Substitutions in a minibinder against a PhoU domain protein

The target was a PhoU domain-containing protein from an unclassified Acidobacteriota bacterium. Its binding site was a largely helical surface bordered by loops.

Target: MLKQLLSLLKEGSLMDQAYNETVEMINVLGNMFDMSVDYLHSGKVPAKEEDTYTLDKRVNLLEQKLRRHIYTHLVLNKQQDLYMSLILVQIGVDLERVGDYIKNIYDLRRIIGDLSFNGAIEELTEMEDKIRKMVPRVKAALEKQDSVAATQIQKDYFPLAKLCDQRVEEILTGSSESESCKNAAMLALYYRYLKRVVAHLINVASAISNPYDRIGFHPDDII

Starting 65-residue binder: MEDLSEDEREFVRFMAEQKKGSLEIWKEAAEWLAENSDDPEMVREAQEFVERFQAQIDRMEEILA

Computed backbone of the complex, before any changes:
Amino acid sequence: MLKQLLSLLKEGSLMDQAYNETVEMINVLGNMFDMSVDYLHSGKVPAKEEDTYTLDKRVNLLEQKLRRHIYTHLVLNKQQDLYMSLILVQIGVDLERVGDYIKNIYDLRRIIGDLSFNGAIEELTEMEDKIRKMVPRVKAALEKQDSVAATQIQKDYFPLAKLCDQRVEEILTGSSESESCKNAAMLALYYRYLKRVVAHLINVASAISNPYDRIGFHPDDII
Amino acid sequence: MEDLSEDEREFVRFMAEQKKGSLEIWKEAAEWLAENSDDPEMVREAQEFVERFQAQIDRMEEILA
Repeated sequence: MLKQLLSLLKEGSLMDQAYNETVEMINVLGNMFDMSVDYLHSGKVPAKEEDTYTLDKRVNLLEQKLRRHIYTHLVLNKQQDLYMSLILVQIGVDLERVGDYIKNIYDLRRIIGDLSFNGAIEELTEMEDKIRKMVPRVKAALEKQDSVAATQIQKDYFPLAKLCDQRVEEILTGSSESESCKNAAMLALYYRYLKRVVAHLINVASAISNPYDRIGFHPDDII
Repeated sequence: MEDLSEDEREFVRFMAEQKKGSLEIWKEAAEWLAENSDDPEMVREAQEFVERFQAQIDRMEEILA
């Protein structure tokens, strides 16, 4: 009796379950990023029990489960918590897209094989380390509903997204390097994938810091 | 926008693209609710949200133009 009652209380509402699924998605994505970047550089298949594709599938299933919980909640409770529900749906979509781009990073090495980063290796290593640190920062901001931290994440990481776009433009115009066609394509795709990971994580942070309920989305509200 | 530095203008455009993406997701969720709720008041409210989100999408598109 008491044990069963405590179990029901621990399960929480449909909204609590959706929230927990969001947090679990972030945890899985951190592991996926580490594994995929390590594989990209080493070419050694991770020794871990679950590979990147299995983890991506788990992220996708978590997003489906999250959405189902939110929509069930909204229908059964006459749109109670609509604001938080919209935030969680959006966060779920962004996190699922992060998983897709991380899988694409893994696929770069798997499909293309032998890769060379040449003069970009130091910069890419720094970008990768910054993104590794971004994941727990986003998780903490979500868990604490910390609007100030969420705003700072956006400001700290926008320059990285901007730099990725600049590097893609440089590659596409051929303005700075002589690269093989294969290697130029790989670098452009990798910068693009890193940019997309960062951009979606920034959007997760923006959902925490700048809620929909602000009267009139005005350009000044973004800054 | 005329009073912003170039870096600030780039940040505003980046964030407007992100907000447009979020608004599209929110609009889709409101549309789903309008199609799947059996409460006429909720359907009406959800449809008002769809219109509101679309107007905000249009504003983001103006910023990005």

Structures and changes in binding were computed, and nothing was measured at the bench. The binder's first helix ran from target Lys162 and Phe158 past Gln90 to Tyr71, while its second lay near target Gln79 and Leu82. Below, residues numbered up to 65 are the binder's and higher numbers are the target's. Each step was compared with the incumbent, the best design so far.

1. Predicted affinity for the I25L and L33Q variant fell sharply. In the first helix, Ile25 had rested against target Val89, Gln90 and Val93, while Leu33 grazed Leu74. The variant could not be placed reliably, leaving open whether the altered shape at 25 or the added polarity at 33 was responsible.

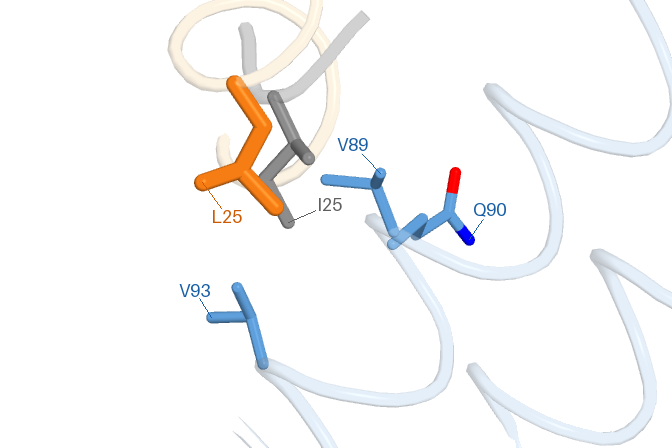
I25L beside target Val89, Gln90 and Val93, with the old side chain gray, the new one orange and target residues blue. These views use one predicted model apiece and draw its polar contacts as dashes; the description keeps to bonds found in a majority of the models.

2. In the A16F and W26L variant, the modeled interaction was preserved. Leu26 lost tryptophan's hydrogen bond to the target Leu86 backbone but kept contact with Leu86, Gln90 and Tyr212 and added Ile87. Phe16 reached target Pro219 and Ile222. A smaller hydrophobe may suffice at 26, unless Phe16 masked a loss. The incumbent stayed.

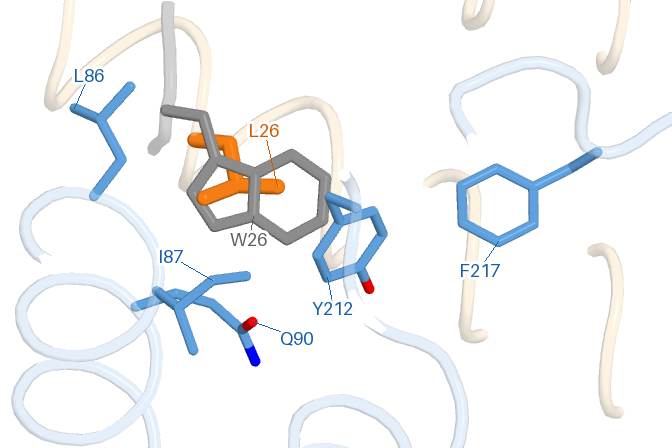
W26L among target Leu86, Ile87, Gln90 and Tyr212.

3. After K19R and L33E, the binder was predicted to hold the target far more loosely. Lys19 had only brushed target Asn210, and Leu33 had brushed Leu74. No dependable complex emerged, but this was another setback involving a polar replacement for Leu33, hinting that it mattered beyond its light contact.

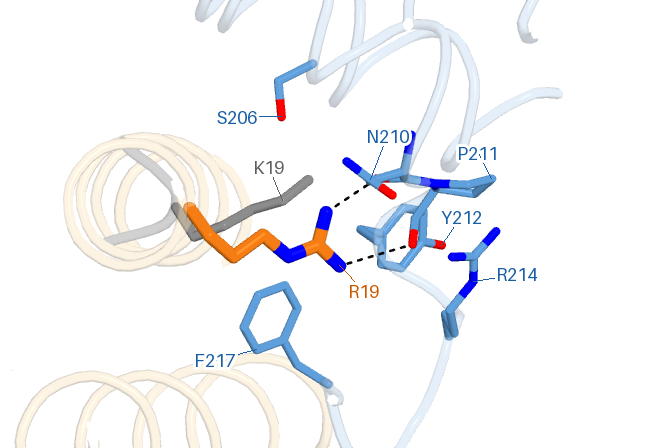
K19R near target Ser206, Asn210, Tyr212 and Phe217.

4. When F14Y was introduced, the predicted complex was much weaker, with no trustworthy binding mode. Phe14 had nestled among target Phe158, Ala161, Ala199 and Ile202. Tyrosine adds only a hydroxyl, so this nonpolar pocket probably lacked the room or a hydrogen-bonding partner for it.

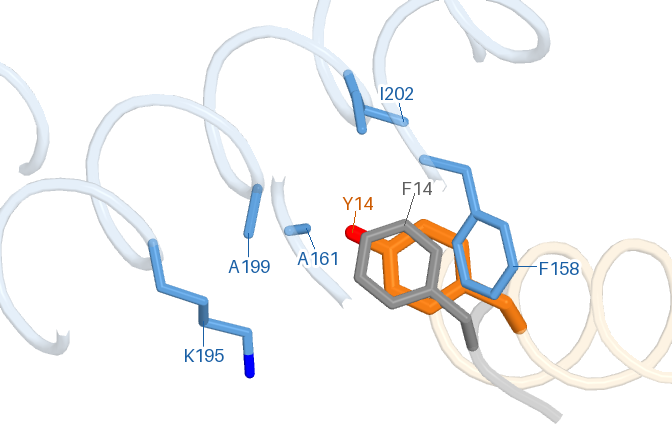
F14Y among target Phe158, Ala161, Ala199 and Ile202.

5. The S22G variant was an equivalent binder by prediction and was not adopted. Ser22 had touched target Gln90 and hydrogen-bonded to Asn203, whereas glycine scarcely reached either. A new bond from binder Trp26 to Gln90 may have compensated, and the serine appeared dispensable.

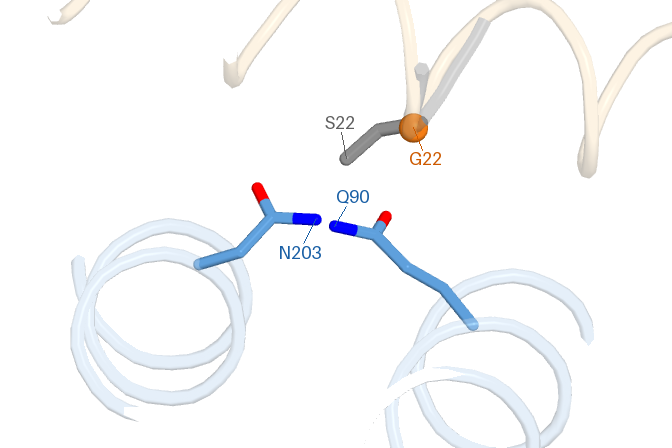
S22G beside target Gln90 and Asn203.

6. Modeling suggested that, upon F11M and F14Y, the binder lost much of its affinity. Both original rings had leaned on target Phe158, and the variant's placement was uncertain. F14Y had done similar harm alone, so all that could be said of the flexible Met11 was that it offered no rescue.

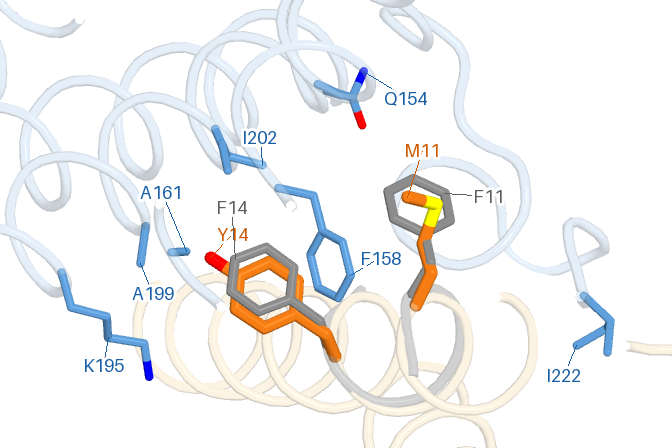
F14Y and F11M near target Gln154, Phe158, Ala199 and Ile202.

7. Predicted affinity for the F14L and M15Y variant dropped steeply, and no reliable arrangement was found. Leucine may have underfilled the pocket that held Phe14, or tyrosine may have crowded target Ile202 and Ile222, where Met15 had sat. The effects could not be separated.

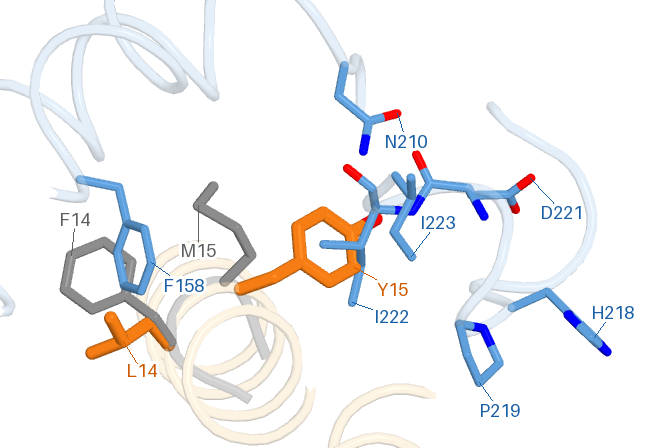
M15Y and F14L, laid onto the earlier design's pose, near target Phe158, Asn210, Pro219 and Ile222.

8. In the K19R variant, the computed interaction was strengthened, making it the incumbent. Where lysine had hardly met target Asn210, arginine hydrogen-bonded to Ser206 and to the backbone at Ser206 and Asn210, and lay against Asn210 and Phe217. Its broad guanidinium group plausibly suited these exposed oxygens. This also implicated L33E in the loss at step 3.

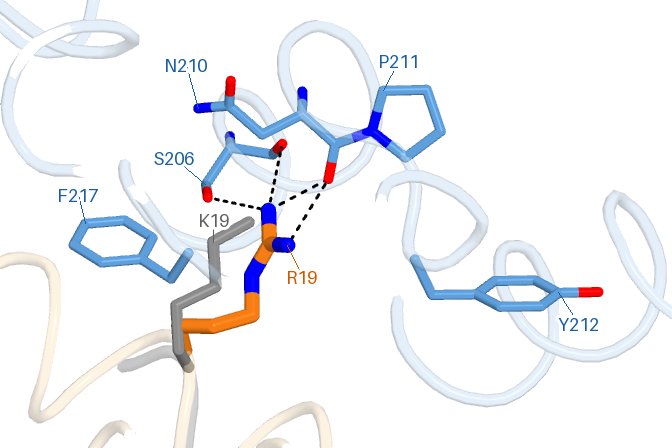
K19R beside target Ser206, Asn210 and Phe217.

9. After F11Y and Q56N, the binder was expected to grip more tightly, and both were carried forward. Tyr11 kept target Phe158 and traded nonpolar contacts with Gln154, Lys155 and Ile222 for a hydrogen bond to Gln154. Asn56, in the second helix, only skimmed target Ile215 and Gly216, much as glutamine had. The new bond offered a possible explanation, although neither substitution was tested alone.

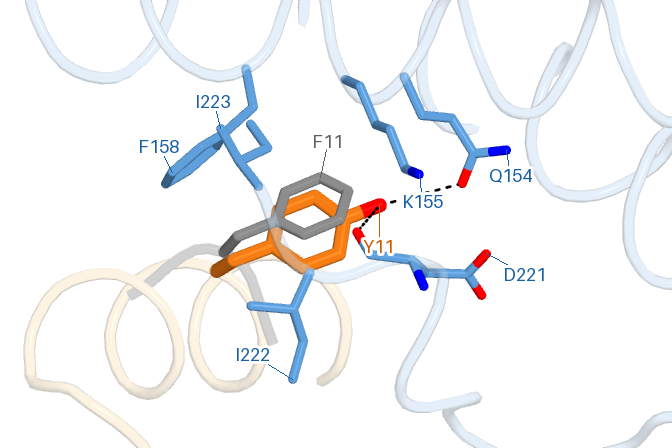
F11Y near target Gln154, Lys155, Phe158 and Ile222.

10. When Q18G was introduced, the predicted complex was about as stable, and the incumbent stood. Gln18 had lain against target Asn203, which glycine almost missed. Removing the side chain at so little cost suggested that this contact contributed little.

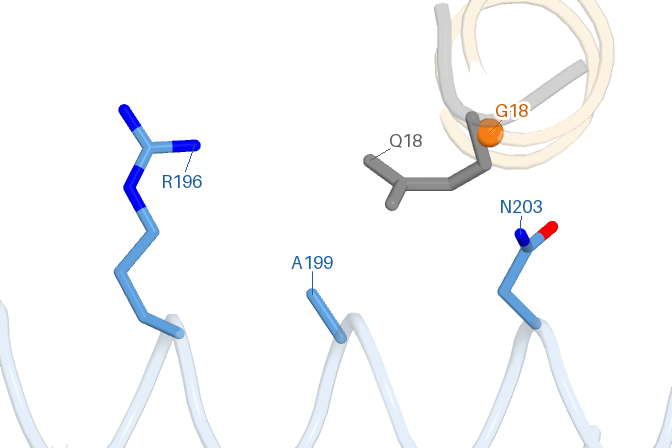
Q18G near target Arg196, Ala199 and Asn203.

11. The Y11F and A29E variant was predicted to be a weaker binder. Phe11 gave up the hydrogen bond to target Gln154. Ala29 had simply touched target Tyr71, whereas Glu29 hydrogen-bonded to it, formed a salt bridge with Arg67 and pressed against Leu86 and Val89. Either the missing hydroxyl or a charge beside nonpolar residues could have outweighed those additions.

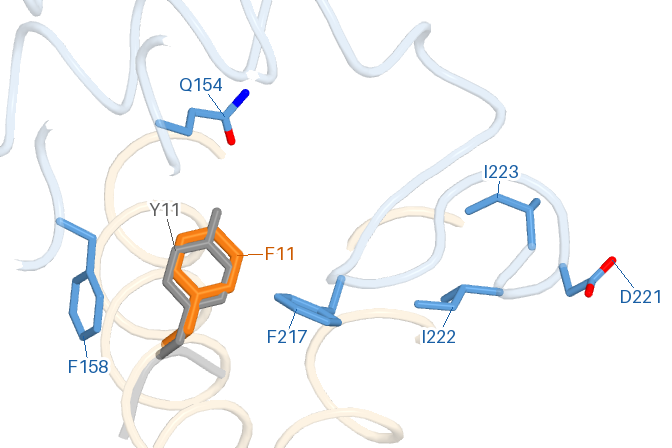
Y11F near target Gln154, Phe158 and Phe217.

12. Modeling suggested that, upon R19G and A29Q, the binder lost affinity. Arg19, only skirting target Ile215, Gly216 and Phe217 in the incumbent's model, gave way to a glycine with no lasting contact. Gln29 extended past target Tyr71 to Leu86 and Val89, and binder Ile25 lost Val89, as in step 11. Crowding at 29 was plausible, but so was the loss of a useful arginine.

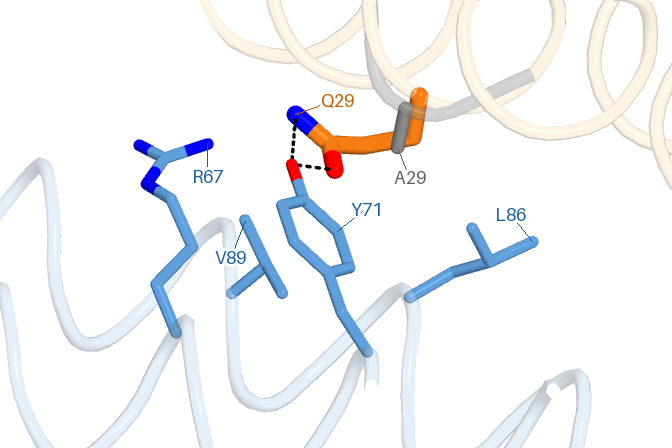
A29Q among target Arg67, Tyr71, Leu86 and Val89.

13. Predicted affinity for the G21W and F53I variant rose, and it became the incumbent. Gly21 had made no steady contact, but tryptophan spread over target Val93, Arg97 and His200 and hydrogen-bonded to Asp94. In the second helix, Ile53 met target Tyr212 where phenylalanine had met Ile215. An indole covering unused surface while donating a bond to a carboxylate seemed the likelier contributor, though it was not isolated.

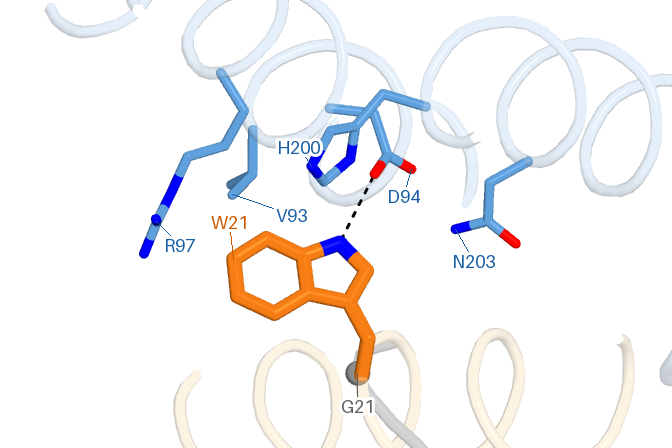
G21W beside target Val93, Asp94, Arg97 and His200.

14. In the E10D and Y11E variant, the modeled interaction was greatly weakened and the binder shifted. Asp10 preserved the salt bridge to target Lys162. Glu11 still touched target Phe158 but lost Ile222 and Ile223, which tyrosine had covered in the incumbent. Exchanging a ring for a charge on this hydrophobic patch was the more probable cause.

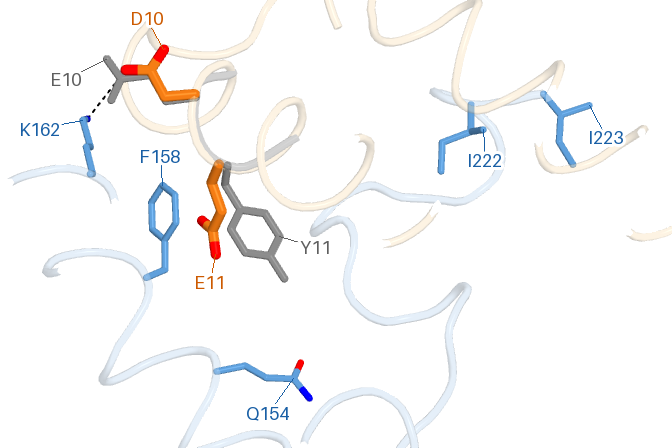
Y11E and E10D near target Phe158, Lys162, Ile222 and Ile223.

15. After E41L and E45D, the binder was predicted to hold on about as tightly as the incumbent, which was kept. Leu41 let go of target Gln79, and the shorter Asp45 only just reached Leu82. These second-helix glutamates apparently added little through their contacts.

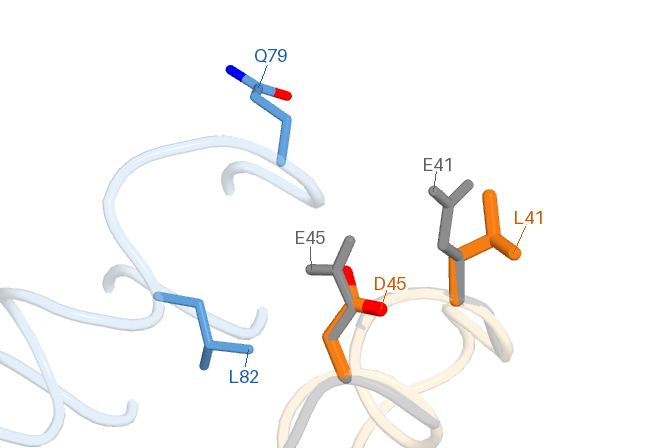
E45D and E41L near target Gln79 and Leu82.

16. When Q18E and R19L were introduced, the computed complex was far weaker and the binder moved. Glu18 exchanged a hydrogen bond to the target Ala199 backbone for a salt bridge with Arg196. Leu19 touched target Phe217, whereas arginine had lain on Tyr212. Since glycine had been tolerated at 18, the lost arginine or the added negative charge seemed more suspect than the lost bond.

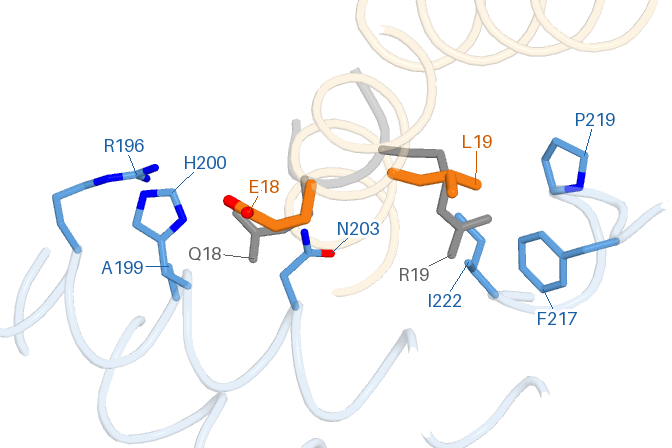
Q18E and R19L near target Arg196, Ala199, Asn203 and Phe217.

17. The Y11F and W26E variant was a much weaker binder by prediction. Phe11 stayed on target Phe158 and Ile222. Glu26 retained target Leu86 and Tyr212 but lost Tyr83, Ile87 and the hydrogen bond to Gln90. With leucine accepted at 26 earlier, a carboxylate in this greasy groove was a likely problem, though Y11F may have shared the cost.

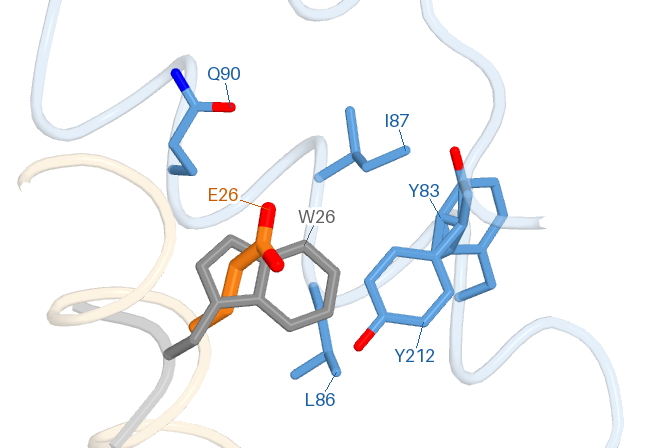
W26E among target Tyr83, Leu86, Ile87, Gln90 and Tyr212.

18. Modeling suggested that, upon I25M and M42Y, the binder lost a great deal of affinity. Met25 kept isoleucine's contacts with target Gln90 and Val93. Tyr42 kept target Leu74, Lys78 and Leu82, adding Gln79 and a hydrogen bond to the Gln80 backbone. These contacts did not explain the drop, although binder Ser22 and Trp26 both lost their bonds to target Gln90.

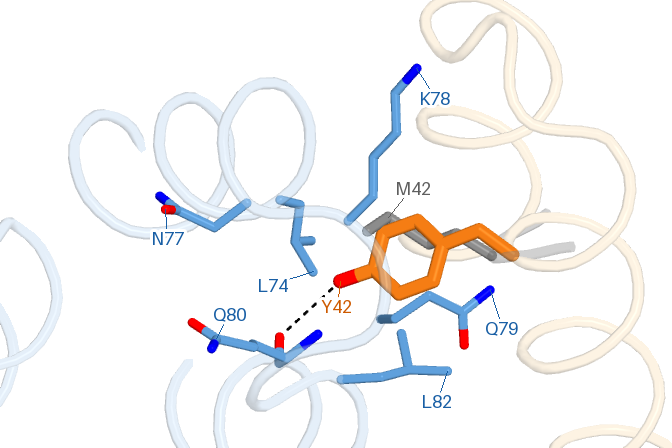
M42Y near target Leu74, Lys78, Gln79, Gln80 and Leu82.

The best design was the incumbent from step 13, carrying F11Y, K19R, G21W, F53I and Q56N. It was predicted to bind far better than the starting design, with a confidently modeled interface.

Final binder: MEDLSEDEREYVRFMAEQRKWSLEIWKEAAEWLAENSDDPEMVREAQEFVERIQANIDRMEEILA

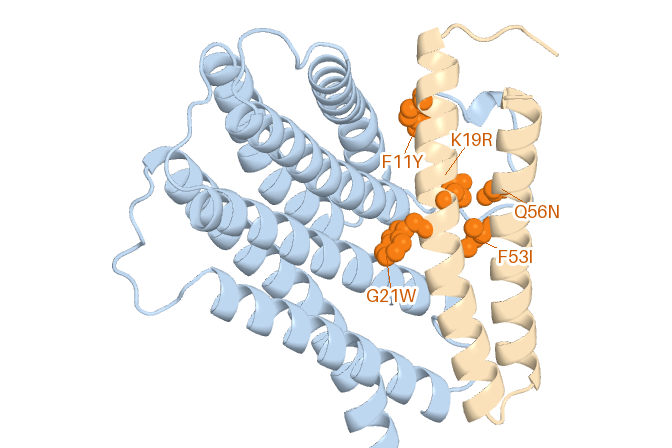
The final complex, with the target pale blue, the binder pale orange and side chains that differ from the start as orange spheres.

The predictions favored an interface carried mainly by the binder's first helix. The clearest preferences were for phenylalanine at 14, in the pocket by target Phe158 and Ile202, and arginine at 19, beside the target loop from Asn210 to Phe217. Paired substitutions pointed, less firmly, to tyrosine at 11, tryptophan at 21 against target Val93 and Asp94, and a sizable hydrophobe at 26 over target Leu86 and Ile87. They also supported keeping Ile25, a small residue at 29 and Leu33. Binder Asp7 and Glu10 paired with target Lys162, though their value was not established, while positions 18, 22, 41 and 45 tolerated some change.

The predictions argued against a hydroxyl on the ring at 14, acidic residues at 11 or 26, and polar residues at 33. Extra salt bridges and hydrogen bonds did not reliably raise predicted affinity, so the safer course was to preserve the nonpolar contacts and add polar ones around them.